# A minibinder against a GCN5-related N-acetyltransferase

The binder covered a surface of the Exiguobacterium GCN5-related N-acetyltransferase that spans helices, strands and the loops between them, mixing hydrophobic patches with acidic and basic side chains. All structures and effects on binding described here came from computation, not from experiment.

Target sequence: MNIVRQPIRQIDEIEYEHFQKYGENAYGVSAEELKGILEEMGSEQLYHAEEHSYGEDFYYDLMVDDKLVGKVLLLKLARVYQLDLMVFDAYKNKGYATEGLRLALLDSNLMDGQTVRAGIPPTSPHQQEMHQVLVQNGFEKRNGLYYLNFKKRYVVNH

Starting design, 68 residues: SKETLEEFVDSLEGFPLIQRVAKIIVKNAEQGKPKPPTFASIAKPLMRKKGLPFDKFIDLLEEEFFDK

The predicted pose of the binder on its target:
């Protein structure tokens, strides 16, 4: 597996199909509402293309054999990076979520003192699998959410 | 507070797309859904382009739904 960092947030057709299947349960948004938002967003995103070299947000495509199998989003909020991780249905149960998250965390190279926060939708049919993906990547569950704190691990050896 | 967050979202009426996305984000947080940043990843660049205080919106949201 390899990852490709995209400069801007784009929702391609396979992600849109994923939204149509899970969107109301996971995001509280109908497919029709999402379509309207994406059409307007596409127009607005064209104005931001060069400005998205800003570098604080991470949008990763997960690639296997030139196929887009999933995505990892790391969005800088006020105090944390918010994680979203998705593997599309055709590519599930192959370890791609665990590997993709590991690669994204390494490539982002988040600094000491930064925190990544994740959650598992209570309506997800894959809660236990996603729990294992997060724990295998060093997340700890706290108050119903998952946290990974980046600590300076090389200070002792340097 | 919830009232302060609602007042902030209502103040976005001059920016219909941004207000619609902000309402989705608030609705998901109210439902206890630990929302993927999909809609926050839409709202952030749009609000910043218009000079709208995205960090204030997130602080209000986090205070109301996540800091407890």
């Amino acid at each position: 597996m390899n990852i490709v960092r995209q400069p801007i947030r784009q929702i391609d057709e396979i992600e849109y199909e994923h939204f149509q299947k899970y969107g109301e349960n996971a995001y509280g948004v109908s497919a029709e509402e999402l379509k309207g938002i994406l059409e307007e967003m596409g127009s607005e995103q064209l104005y931001h293309a060069e400005e998205h070299s800003y570098g604080e947000d991470f949008y990763y495509d997960l690639m296997v054999d030139d196929k887009l199998v999933g995505k990892v989003l790391l969005l800088k909020l006020a105090r944390v990076y918010q994680l979203d991780l998705m593997v599309f249905d055709a590519y599930k149960n192959k370890g791609y979520a665990t590997e993709g998250l590991r690669l994204a965390l390494l490539d982002s190279n988040l600094m000491d003192g930064q925190t990544v926060r994740a959650g598992i939708p209570p309506t997800s049919p894959h809660q236990q699998e996603m729990h294992q993906v997060l724990v295998q990547n060093g997340f700890e569950k706290r108050n119903g959410l998952y946290y990974l704190n980046f600590k300076k691990r090389y200070v002792v050896n340097h | 507070s919830k009232e302060t967050l609602e007042e902030f979202v209502d103040s976005l009426e001059g920016f219909p797309l941004i207000q619609r996305v902000a309402k989705i984000i608030v609705k998901n947080a109210e439902q206890g859904k630990p929302k993927p940043p999909t809609f926050a990843s839409i709202a952030k660049p749009l609000m910043r382009k218009k000079g709208l205080p995205f960090d204030k919106f997130i602080d209000l949201l986090e205070e109301e739904f996540f800091d407890k």

Binder helix 2 lay against the target's helices, helix 3 reached across to its strands, and helix 4 ran beside the target loop from L77 to R79. Each candidate was made from the running best and compared with it. Changed positions always belong to the binder.

## 1. Positions 27 and 37

The first candidate changed K to R at position 27 and P to V at position 37. In helix 2, K27 had only grazed target G28, while P37, in helix 3, had rested on target L75, Q82, L83 and D84.

The pair was predicted to boost binding and became the running best. R27 formed a salt bridge with target E33 and a hydrogen bond to the target G28 backbone, and V37 sat against target L73, Q82 and D84. Either arginine's polar contacts or valine's fit on the strands could account for the gain.

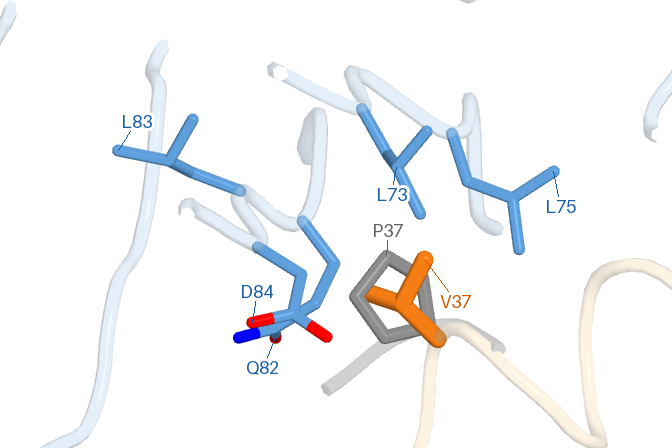
P to V at position 37, with the old side chain gray, the new one orange, and target L73, L75, Q82, L83 and D84 blue. Only one of the repeated predictions is pictured each time, with dashes for its possible hydrogen bonds; the description keeps to bonds found in a majority of the models.

## 2. Positions 42 and 67

Next came I to Y at position 42 and D to G at position 67. I42, in helix 3, had touched target M41, and the loop residue D67 had brushed target R142.

This candidate scored below the running best. Y42 reached target I11, L38 and M41 and hydrogen-bonded to target R9, while G67 skimmed target R79. Binder V37 and F39 lost contacts, so the bulky ring may have disturbed its neighbours, although glycine's flexibility could also have mattered.

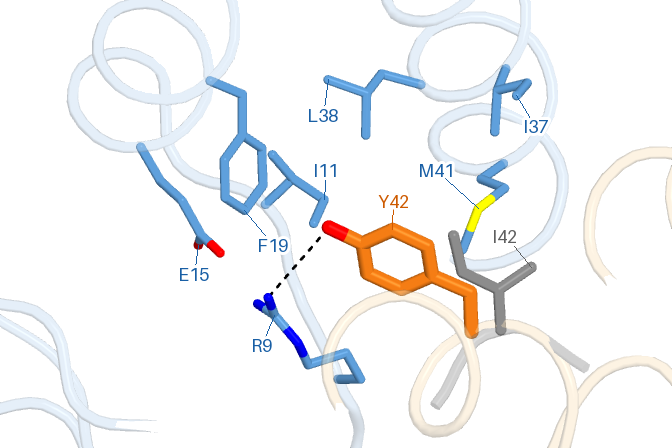
I to Y at position 42, with target R9, I11, L38 and M41.

## 3. Positions 28 and 37

N to T at position 28 accompanied V to I at position 37. N28, in helix 2, had hydrogen-bonded to the target Y27 backbone, and V37 had contacted target L73, Q82 and D84.

Predicted affinity fell. T28 kept the hydrogen bond, but I37 lay against target L77 instead of valine's partners. Isoleucine may have been too large for that spot, though neither change was tested alone.

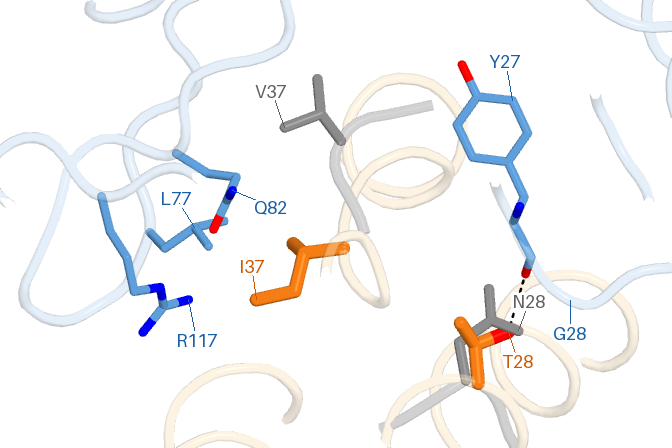
V to I at position 37 and N to T at position 28, with the old binder overlaid on the new pose beside target Y27, L77 and Q82.

## 4. Positions 28 and 44

This candidate combined N to Y at position 28 with K to A at position 44. N28 had bonded to the target Y27 backbone. K44, in helix 3, had formed salt bridges with target E56 and D57 and a hydrogen bond to the target K76 backbone.

The result was expected to be a much weaker binder. It could not be placed reliably on the target, leaving no contacts to interpret. Lost charge and added bulk were both plausible causes.

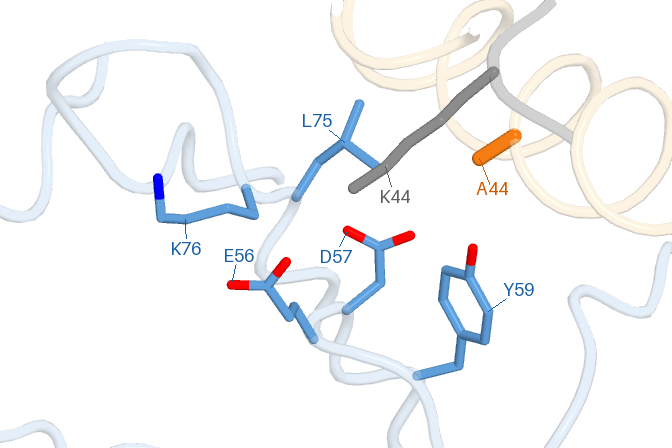
K to A at position 44, with target E56, D57 and K76.

## 5. Positions 44 and 54

K to Y at position 44 was paired with F to V at position 54. K44 had engaged target E56, D57 and K76, and F54, in helix 4, had leaned on target L77.

Predicted affinity fell sharply. Y44 lay against target L75 and L77 without lysine's salt bridges, and V54 made no lasting contact. The new hydrophobic packing apparently could not replace what the two positions gave up.

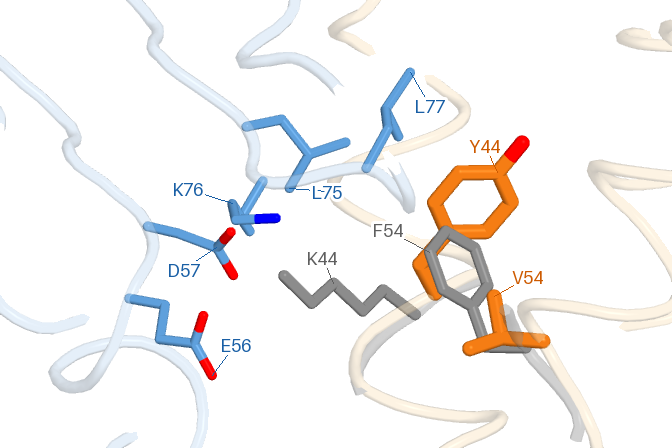
K to Y at position 44 and F to V at position 54, with target E56, D57, L75 and L77.

## 6. Positions 44 and 55

Here the changes were K to R at position 44 and D to K at position 55. K44 had bridged target E56 and D57, while D55, in helix 4, had lightly touched target A78.

Together they were predicted to diminish binding. R44 held target D57 and the K76 backbone but not E56, K55 found no steady partner, and binder F54 left target L77. Arginine may have supplied the charge without lysine's geometry, but the charge reversal could share the blame.

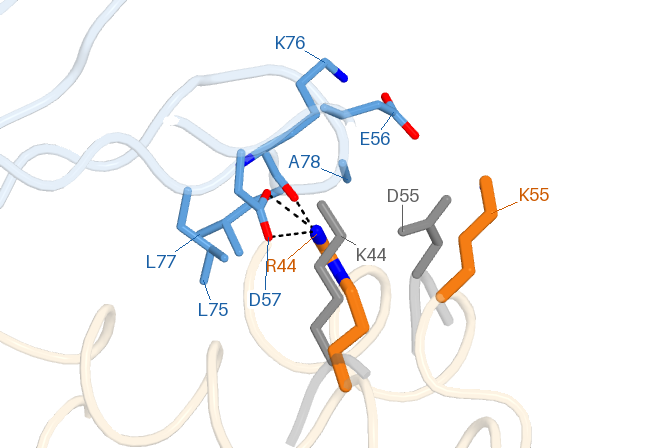
K to R at position 44 and D to K at position 55, with target E56, D57, K76 and A78.

## 7. Positions 44 and 67

K to N at position 44 came with D to V at position 67. The lysine had paired with target E56 and D57, and the aspartate had only grazed target R142.

The candidate scored far below the running best. N44 hydrogen-bonded to target D57, and V67 brushed target R79. A short, neutral amide probably served the acidic patch poorly, although its effect was not separated from valine's.

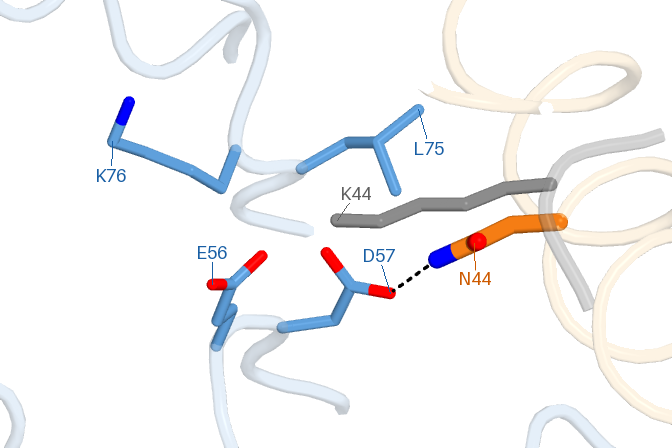
K to N at position 44, with target E56, D57, L75 and K76.

## 8. Position 62

A single change, E to K at position 62, replaced a helix 4 residue that had formed a salt bridge with target R117.

It was predicted to destabilize the complex greatly. K62 had no stable contact, and binder P34 came away from target G119 and I120. Placing a positive charge near target R117 and R79 likely turned attraction into repulsion.

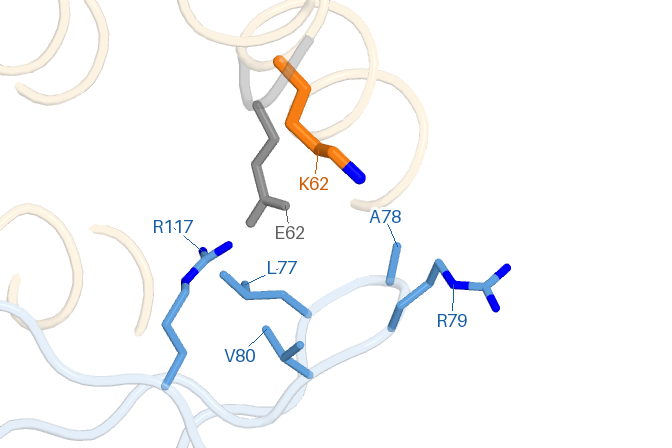
E to K at position 62, with target R79 and R117.

## 9. Position 54

F to Y at position 54 added a hydroxyl to the ring that had rested on target L77.

This was expected to be a weaker binder. Y54 made only glancing contact with target L75 and L77, suggesting that a polar tip kept the ring from settling on these leucines.

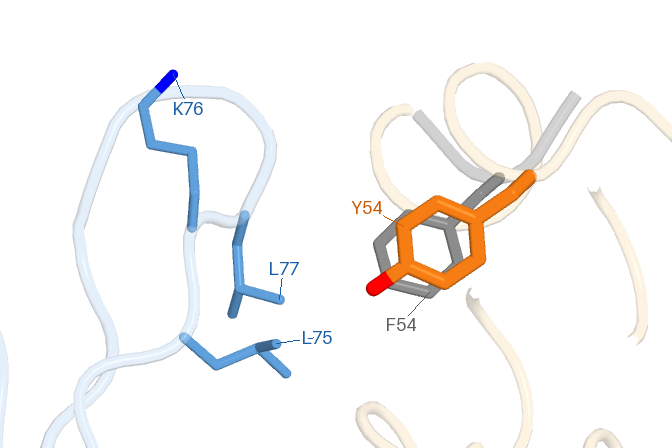
F to Y at position 54, with target L75, K76 and L77.

## 10. Position 17

In helix 2, L to A at position 17 shortened a side chain that had contacted target E40 and M41.

Predicted affinity fell. A17 still touched target M41 but no longer reached E40, so leucine's length probably helped cover this target helix.

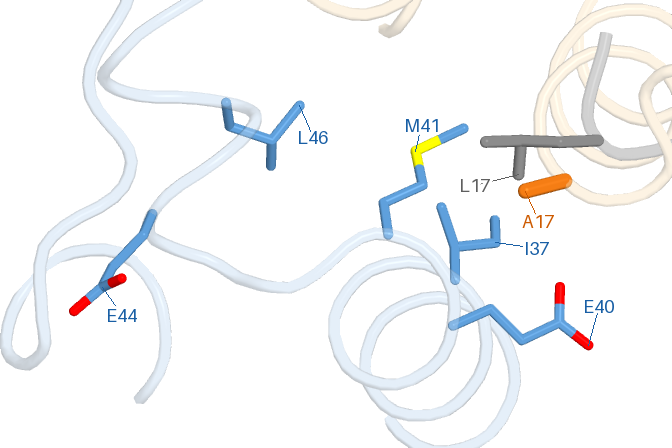
L to A at position 17, with target I37, E40 and M41.

## 11. Position 33

K to F at position 33 altered the loop after helix 2. K33 had touched target G28 and hydrogen-bonded to the target N25 backbone.

The candidate scored about level with the running best and was not kept. F33 lay against target Y27, G28 and P121, perhaps making up in packing for the lost hydrogen bond.

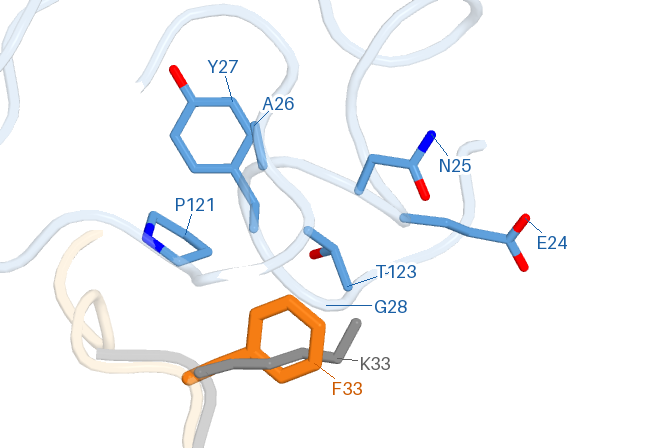
K to F at position 33, with target N25, Y27, G28 and P121.

## 12. Position 41

S to F at position 41 enlarged a helix 3 residue that had sat against target R9 and L75.

The change was predicted to diminish binding. F41 contacted target L73, L75 and D84, while binder V37 lost its hold on target L73 and D84. The ring seems to have displaced a neighbour from surface that was already covered.

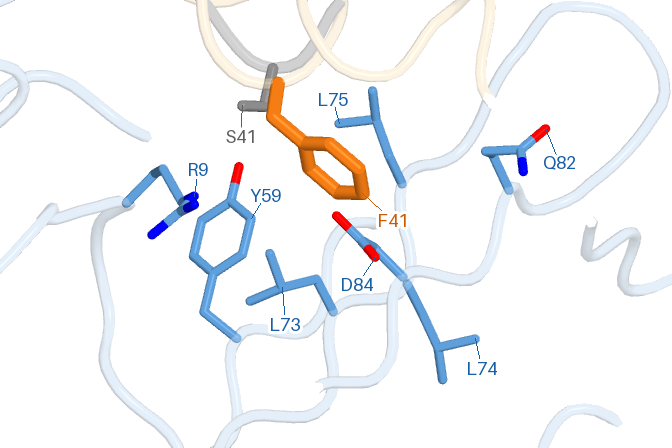
S to F at position 41, with target R9, L73, L75 and D84.

## 13. Position 39

F to M at position 39 replaced a helix 3 ring that had contacted target F19, V29, L34 and I37.

Predicted affinity rose, making this the running best. M39 itself touched only target V29, so its own contacts did not explain the gain. Binder N28 newly engaged target G28, and binder P34 met target A26, suggesting that a flexible side chain let the nearby residues settle.

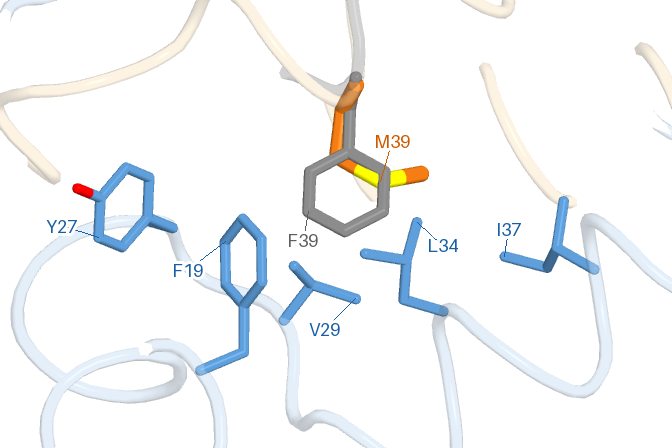
F to M at position 39, with target F19, V29, L34 and I37.

## 14. Position 48

R to E at position 48 reversed the charge of a helix 3 residue that had formed a salt bridge with target E56.

It scored below the running best. E48 had no steady partner, as would be expected of an acid facing another acid.

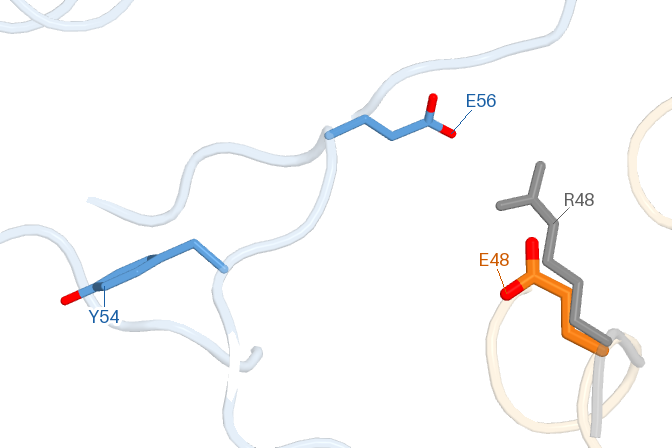
R to E at position 48, with target Y54 and E56.

## 15. Position 44

K to W at position 44 was made alone. K44 had still been linked to target E56, D57 and the K76 backbone.

The change was predicted to destabilize the complex severely. W44 offered a hydrogen bond to target D57 but no salt bridge, and the binder shifted on the target. Lost charge and added bulk may both have contributed. Taken with the other substitutions here, the result suggested that lysine's charge and shape suited this site.

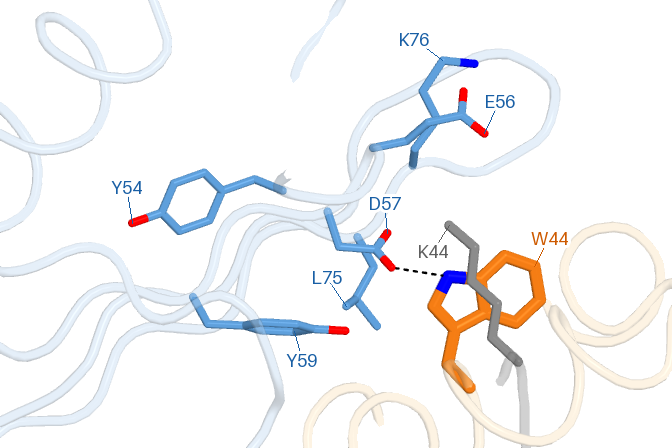
K to W at position 44, with target E56, D57 and K76.

## 16. Position 59

In helix 4, D to T at position 59 replaced an acid that had paired with target R79.

Predicted affinity was essentially unchanged, and the running best stayed. T59 only skimmed target A78, but binder D67 took up a salt bridge with target R79, which may have compensated.

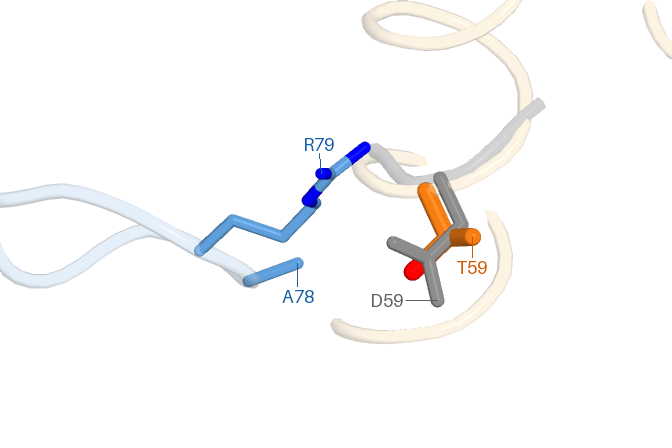
D to T at position 59, with target A78 and R79.

## 17. Position 35

K to L at position 35 changed the loop before helix 3. K35 had lain against target A26 and Y27, formed a salt bridge with target D84, and hydrogen-bonded to the backbones of target A26 and L85.

This candidate was expected to be a much stronger binder and became the running best. L35 rested on a different patch, target L77 and Q82, while binder helix 2 gained packing against target V29 and I37. Burying leucine may have been more favorable than stripping water from lysine, even with lysine's polar partners.

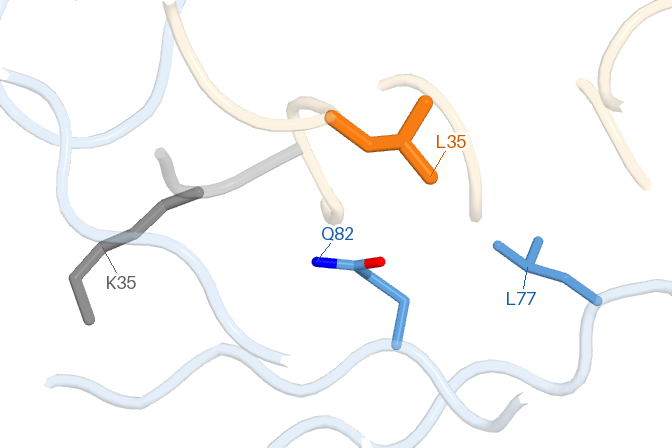
K to L at position 35, with the old binder overlaid on the new pose beside target L77 and Q82.

## 18. Position 29

A to L at position 29 enlarged a helix 2 residue that had no consistent contact with the target.

The candidate scored about the same as the running best and was not carried forward. L29 found no partner either, so its extra hydrophobic surface probably went unused.

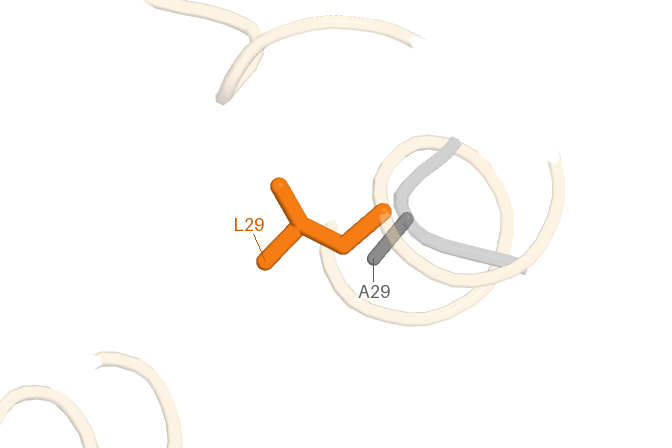
A to L at position 29, with no target residue near enough to be drawn.

## The overall best design

Candidate 17 was the overall best and scored far above the start. It carried K to R at position 27, K to L at position 35, P to V at position 37 and F to M at position 39, and its interface was modelled with confidence.

Final sequence: SKETLEEFVDSLEGFPLIQRVAKIIVRNAEQGKPLPVTMASIAKPLMRKKGLPFDKFIDLLEEEFFDK

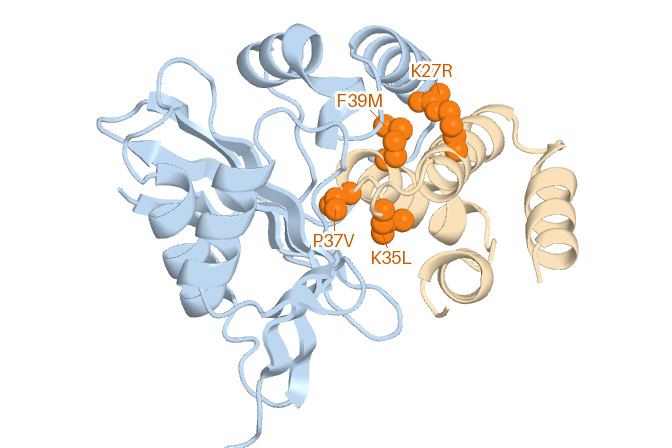
The whole final complex, with the target pale blue, the binder pale orange, and side chains that differ from the start as orange spheres.

## What this target wants from a binder

The predictions favored matched charges: lysine at binder position 44 and arginine at 48 facing target E56 and D57, and glutamate at 62 facing target R79 and R117. Arginine at 27, near target E24 and E33, was favored jointly with valine at 37 on the target's strands.

They also favored well-fitted hydrophobic side chains: leucine at 35 and phenylalanine at 54 on target L77, methionine at 39 on target V29 and I37, and leucine at 17 on the target helix bearing M41. Positions 29, 33 and 59 each tolerated the one substitution tried.

The predictions argued against replacing the lysine at 44, reversing the charge at 48 or 62, trimming 17 to alanine, or adding a hydroxyl at 54. They also disfavored a large ring at 41, and possibly at 42, where new contacts came at the expense of a neighbour's.